Reshaping a nanobody against gamma-glutamylcyclotransferase

The surface this nanobody covers on gamma-glutamylcyclotransferase from Cyanophyceae is mostly helical, with aromatic side chains lying beside a group of acidic ones. All structures and changes in binding described here are computed, and none has been checked by experiment.

Target sequence: MRVFVYGTLKPGERFHQSYCADRLTSAQPAIARGQLFHLSLCGYPAMIVGDRQVRGFLLSFTEPSILSNLDWLEDYDPNSSPELNDYNRQEIEVFDTDGNSLGQAWAYIMNPERVRANGGIDLIDGWWEGNKY

Starting nanobody: EVQLVESGGGLVQPGGSLRLSCVGSGRTSDIHSMGWYRQAPGQEPEFLARITVKGRIKYADSVKGRFTISRDLAKSTVYLQMDYLKPEDTAVYYCNAQLADRYKEAWGQGTQVTVSS

Here is the predicted structure of the unmutated complex.
């Protein structure tokens, strides 16, 4: 089970220890295609579909049940219509820092309209740090 | 381990207001959400309100419009503002926290609210 994280779940960020650390088998720097925003009204980031680089980590877990806990944090309901969720979980291609594909991983993606509604601030370098906000 | 301590309960006249507080301590980074329940003698516990660390709020229909939940994330504290209180609001009010492990939770000791002339 592999998840690309770009925000509060990254090593050293607010939710990593509680949701990831005890079940984690590996973490490595990674890049995905998209656009990254800080949601000024929420205090956490969101990634949308796009062609720029989002920098984060590829996290690997042995237990598939980790997705249930991450879905709970992100308030994602797989049985709901996508427009009703804030984030939707989808598989995306992930790359190492040299540009080599690492294959598919799960990621939480926000609809661009919701990013605008939550005061999204474009993070042009594709990197979010919780301590800046 | 997360510990919860409620405060702000007491005696109030019908139509009055109270503000409950619940302070979390210990491994508060494990908290997914905090909320309030109440229980009158001989009754089942009743859910009232909940707010998650991402800011989503849910209210029971019985208290919508009269009760307001809010939070201070930096202090791991939630508040329940209770307005236009009625004698039927008399109960022990409990704070609850759901944790990052969705099968774990913490409860406070409770605070008595009595609405009476």

Residues are numbered sequentially along each chain, not by an antibody scheme. Every mutation is in the binder and is made on the parent, the best design so far.

1. Suppose we swap S to N at position 29 and A to G at position 100. The binder's S29 backbone, in CDR1, hydrogen-bonds to target S18, while A100, in CDR3, rests against target S18 and Y19. Is that an upgrade? No, the prediction is a large downgrade, and the parent stays. The variant cannot be placed reliably on the target, so contacts cannot tell us which mutation is responsible.

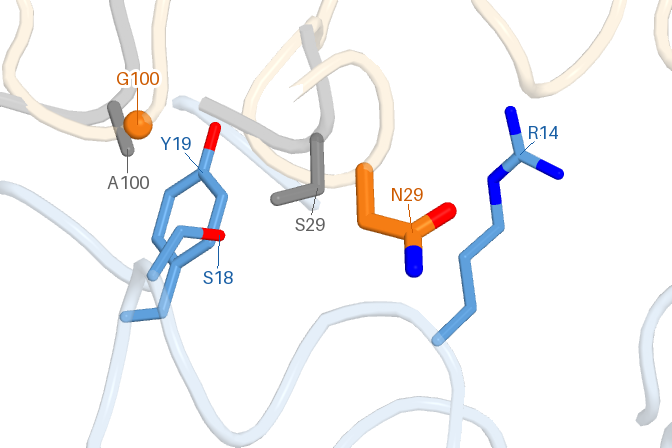
S to N at position 29 and A to G at position 100, with old side chains gray, new ones orange, and target R14, S18 and Y19 blue. Dashes in these pictures mark polar contacts in a single prediction; the text counts only contacts that most of the models share.

2. The binder's T52, in CDR2, has no lasting contact with the target. Following T to R at position 52, how does binding compare with the parent's? It is predicted to be better, and the mutation is kept. The arginine forms a salt bridge with target D75 and hydrogen-bonds to the backbone of target W72 and L73, while binder K54 and G55 also gain contacts. Its length and positive charge probably suit an acidic edge that threonine cannot reach.

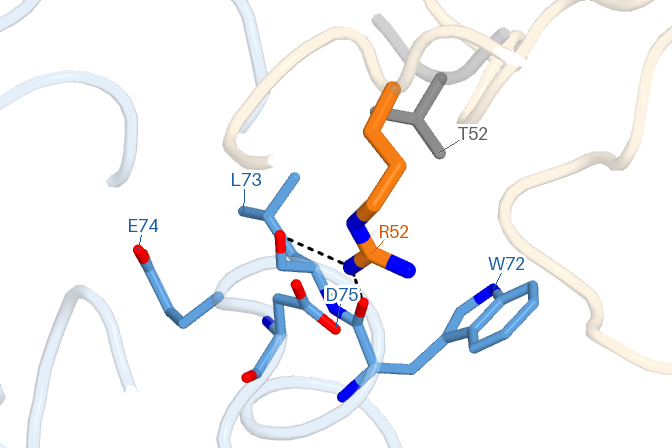
T to R at position 52, with target W72, L73, E74 and D75.

3. Binder R52 now pairs with target D75, whereas Y103, in CDR3, has no regular partner. Which way does affinity shift with R to T at position 52 plus Y to D at position 103? Downward; predicted affinity drops, so the parent stands. Neither new residue engages the target, the binder shifts, and the contacts gained in round 2 disappear. Losing the arginine is the likely cause, though D103 is not tested alone.

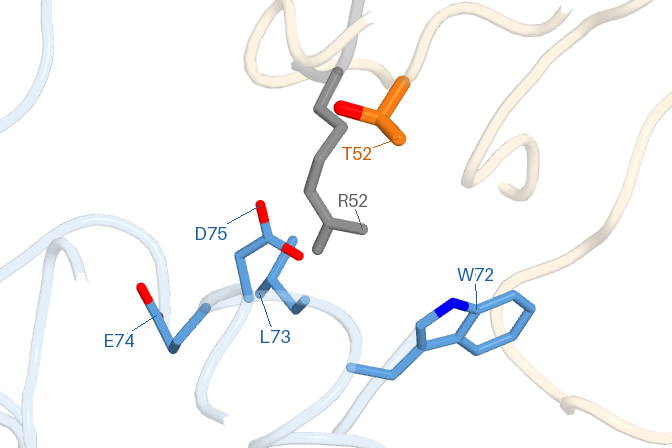
R to T at position 52, with target W72, L73, E74 and D75.

4. The binder's H32, in CDR1, leans on target W72 and hydrogen-bonds to its backbone, and A100 touches target Y19. Which binds more strongly, the parent or a variant with H to N at position 32 and A to I at position 100? The variant is modelled as stronger and becomes the parent. N32 hydrogen-bonds to target Y19 and W72, and I100 spreads across target S18, Y19 and N69, although binder S29 and D30 lose their bonds to S18. New polar contacts and fuller packing may both contribute.

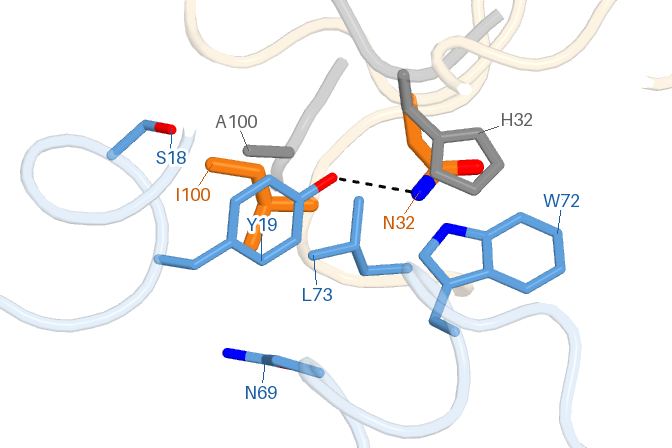
H to N at position 32 and A to I at position 100, with target S18, Y19, N69 and W72.

5. Binder K54, in CDR2, lies along target F15, Y44 and L73 and forms a salt bridge with E74. Does K to D at position 54 hurt binding? Yes, predicted binding suffers badly, and lysine stays. Aspartate still touches F15 and Y44 but loses L73 and the salt bridge. It probably fits poorly because it is short and brings negative charge near target E74.

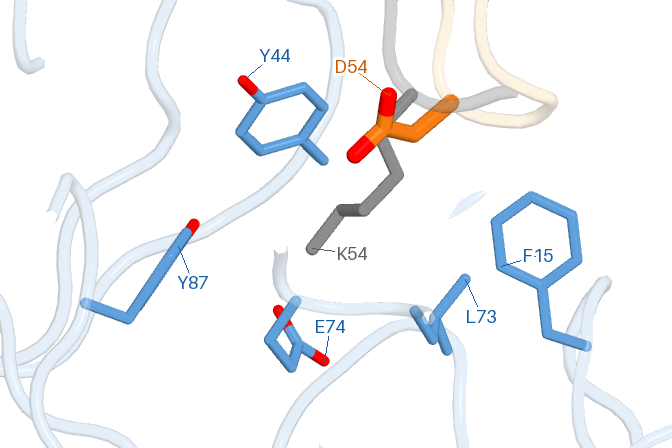
K to D at position 54, with target F15, Y44, L73 and E74.

6. Suppose we swap R to W at position 102, where the CDR3 arginine hydrogen-bonds to the backbone of target S68 and lies against W72. Is that an upgrade? No, it is a steep computed downgrade and is dropped. Tryptophan keeps the W72 contact but loses the S68 bond. That polar link may matter, and new contacts from binder D101 to target R23 and N69 evidently do not compensate.

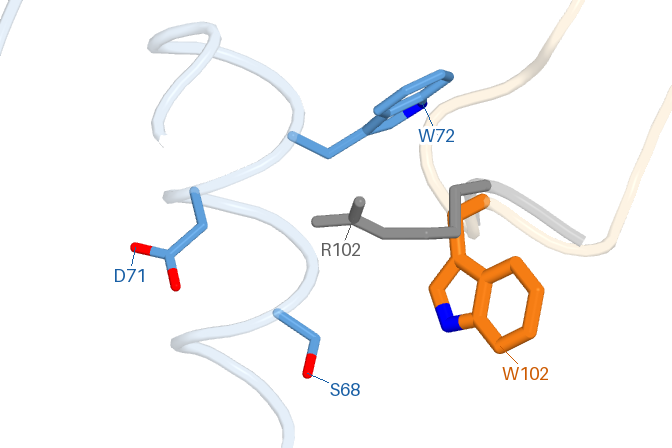
R to W at position 102, with target S68, D71 and W72.

7. Binder N32 hydrogen-bonds to target Y19 and W72, and I100 covers target S18, Y19 and N69. Following N to A at position 32 and I to P at position 100, how does the binder compare? It is expected to bind far worse than the parent, which remains. No dependable bound arrangement emerges. Alanine lacks the hydrogen-bonding amide and proline may distort CDR3, but their effects cannot be separated.

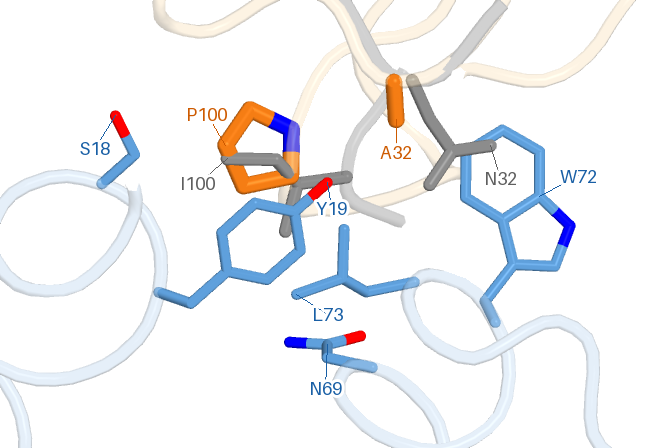
N to A at position 32 and I to P at position 100, with target S18, Y19, N69 and W72.

8. Binder S33, in CDR1, makes no consistent contact, while R102 engages target S68 and W72. Where does affinity move with S to T at position 33 and R to P at position 102? Downward, by the prediction, and neither is kept. T33 only grazes W72, and P102 touches W72 without bonding to S68. The lost bond is a plausible cause, as in round 6, though either mutation could contribute.

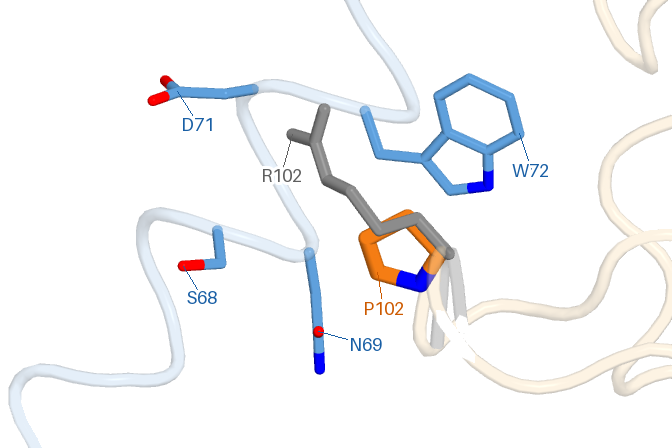
R to P at position 102, with target S68, N69, D71 and W72.

9. Binder R56, in CDR2, forms salt bridges with target D75 and D86, close to the target's positive R114. The backbone of binder L99, in CDR3, hydrogen-bonds to target W72. Which is stronger, the parent or a variant with R to N at position 56 and L to V at position 99? The parent is predicted to bind more strongly and stays. V99 keeps the backbone bond, but N56 merely brushes target Y44 and D86, and binder N32 and R102 lose hydrogen bonds. The missing salt bridges are the likeliest explanation, although the pair leaves this unproven.

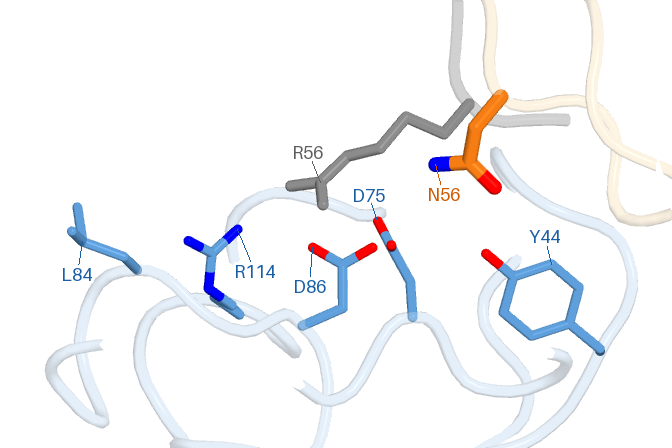
R to N at position 56, with target Y44, D75, D86 and R114.

10. Binder L99 meets target W72 through its backbone. Does L to M at position 99 hurt binding? No, computed binding is essentially unchanged, and the parent keeps leucine. Methionine makes the same bond, which presumably depends little on the side chain.

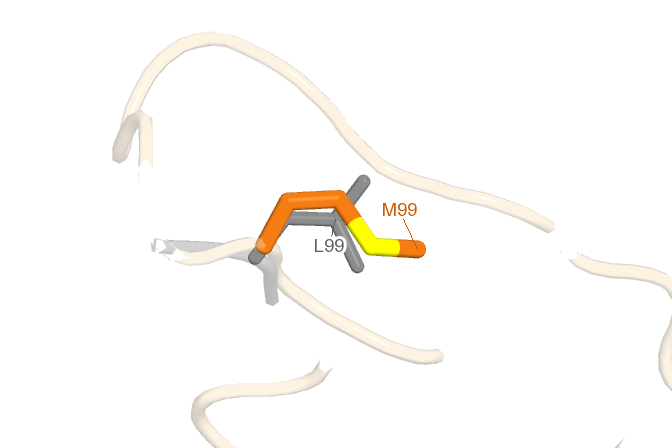
L to M at position 99, with no target residue near enough to show.

11. Suppose we swap S to V at position 33, where serine has no settled contact with the target. Is that an upgrade? Yes, a predicted upgrade, and this becomes the parent. Valine packs against target W72, and binder N32 moves its hydrogen bond from that residue's side chain to its backbone. A small nonpolar group probably suits the ring. The more polar threonine of round 8 hardly reaches it, although that variant also changes position 102.

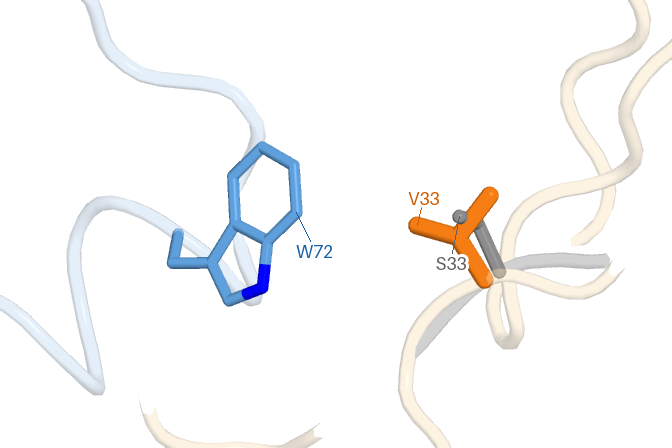
S to V at position 33, with target W72.

12. Binder D30, in CDR1, no longer holds a stable contact. Following D to Q at position 30, how does the binder compare with the parent? It is modelled as binding comparably, so the parent is retained. Glutamine just skims target S18, apparently too lightly to matter.

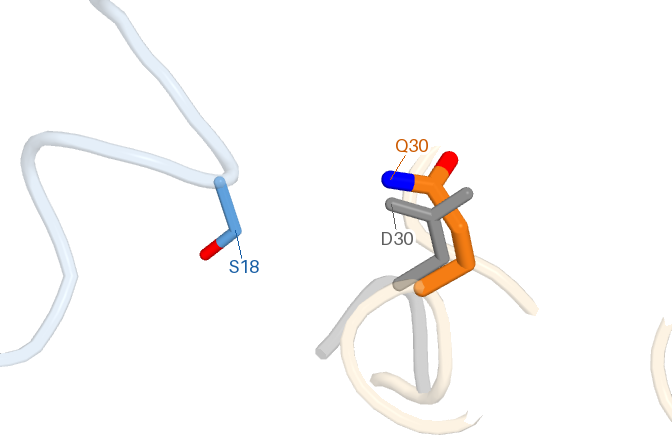
D to Q at position 30, with target S18.

13. Binder N32 sits against target W72 and hydrogen-bonds to its backbone and to target Y19. In which direction does N to D at position 32 shift affinity? Sharply downward in the prediction, so asparagine stays. No reliable complex is found, leaving only chemistry to go on. Aspartate is similar in size but charged, and its side chain cannot donate a hydrogen bond, which likely makes it a poor fit here.

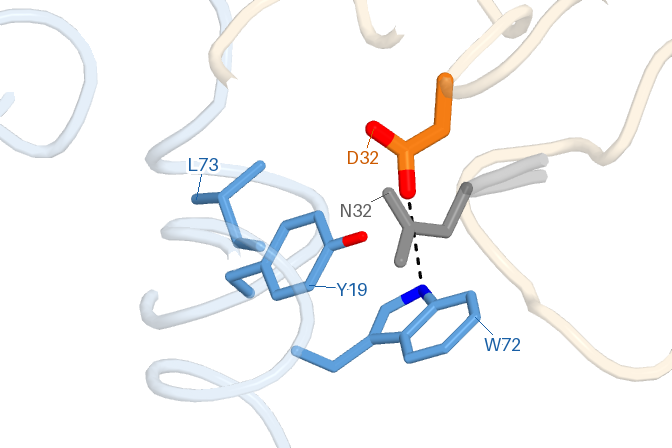
N to D at position 32, with target Y19, W72 and L73.

14. In CDR3, binder Q98 and R102 both touch target W72, and R102 also bonds to target S68. Which binds more strongly, the parent or a variant with Q to L at position 98 and R to W at position 102? The parent does, by a wide computed margin, and it stays. Both new residues touch W72, but the S68 bond goes, and binder V53 and K54 lose contacts even as some hydrogen bonds form elsewhere. Round 6 suggests the tryptophan could explain the drop, leaving the leucine's effect unknown.

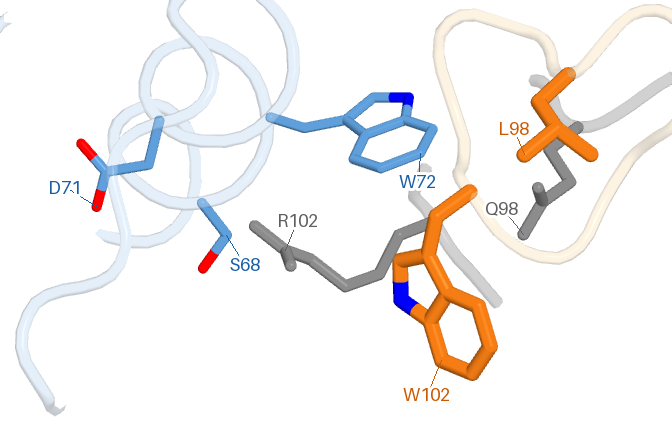
Q to L at position 98 and R to W at position 102, with target S68, D71 and W72.

15. Binder V53, in CDR2, rests on target F15, and its backbone hydrogen-bonds to target R14. Does V to N at position 53 hurt binding? Yes, it is predicted to, and valine stays. Asparagine keeps both contacts and adds a hydrogen bond to target Y19, so the contacts do not explain the loss. Burying a polar amide beside F15 may cost more than that bond returns.

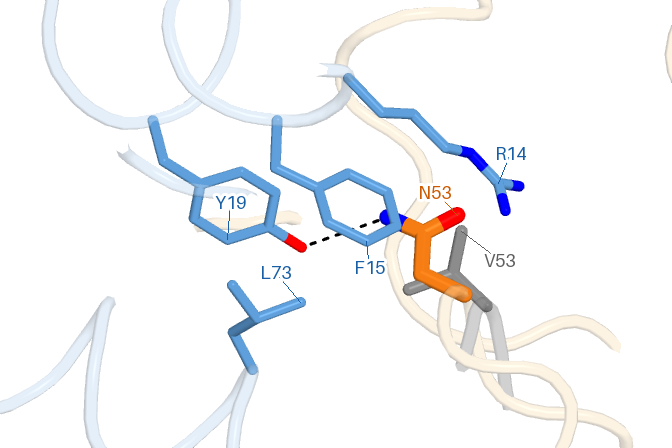
V to N at position 53, with target R14, F15, Y19 and L73.

The best design comes from round 11 and is predicted to bind far better than the start, with a confidently modelled interface. It carries H to N at position 32, S to V at position 33, T to R at position 52 and A to I at position 100.

Final nanobody: EVQLVESGGGLVQPGGSLRLSCVGSGRTSDINVMGWYRQAPGQEPEFLARIRVKGRIKYADSVKGRFTISRDLAKSTVYLQMDYLKPEDTAVYYCNAQLIDRYKEAWGQGTQVTVSS

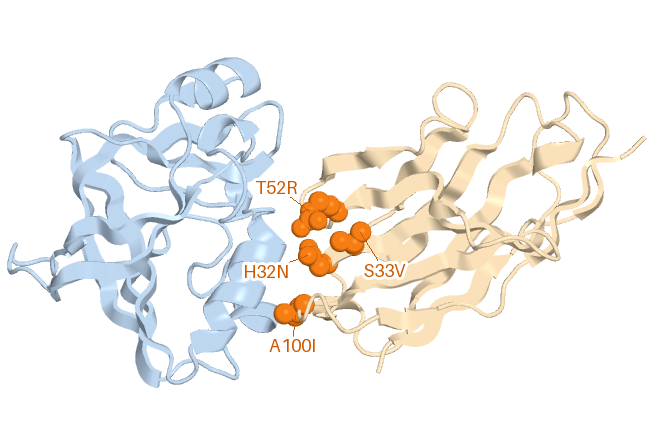
The final complex, with the target pale blue, the binder pale orange and side chains that differ from the start as orange spheres.

The predictions favor a binder that surrounds target W72, using a neutral amide at position 32, a small hydrophobe at 33 and an arginine at 102 that also reaches the target's S68 backbone. Binder Q98 and the backbone at 99 complete this cluster. They also favor long, positive side chains at 52, 54 and 56 facing target E74, D75 and D86, and nonpolar ones at 53 and 100 against target F15 and Y19. The evidence for 56 and 100 comes only from paired mutations.

The changes to avoid, on these predictions, are aspartate at 32 or 54, asparagine at 53 and tryptophan at 102. Glycine at 100 and proline at 100 or 102 are suspect too, though none is tested alone. Positions 30 and 99 tolerate the single mutations tried there but gain nothing from them.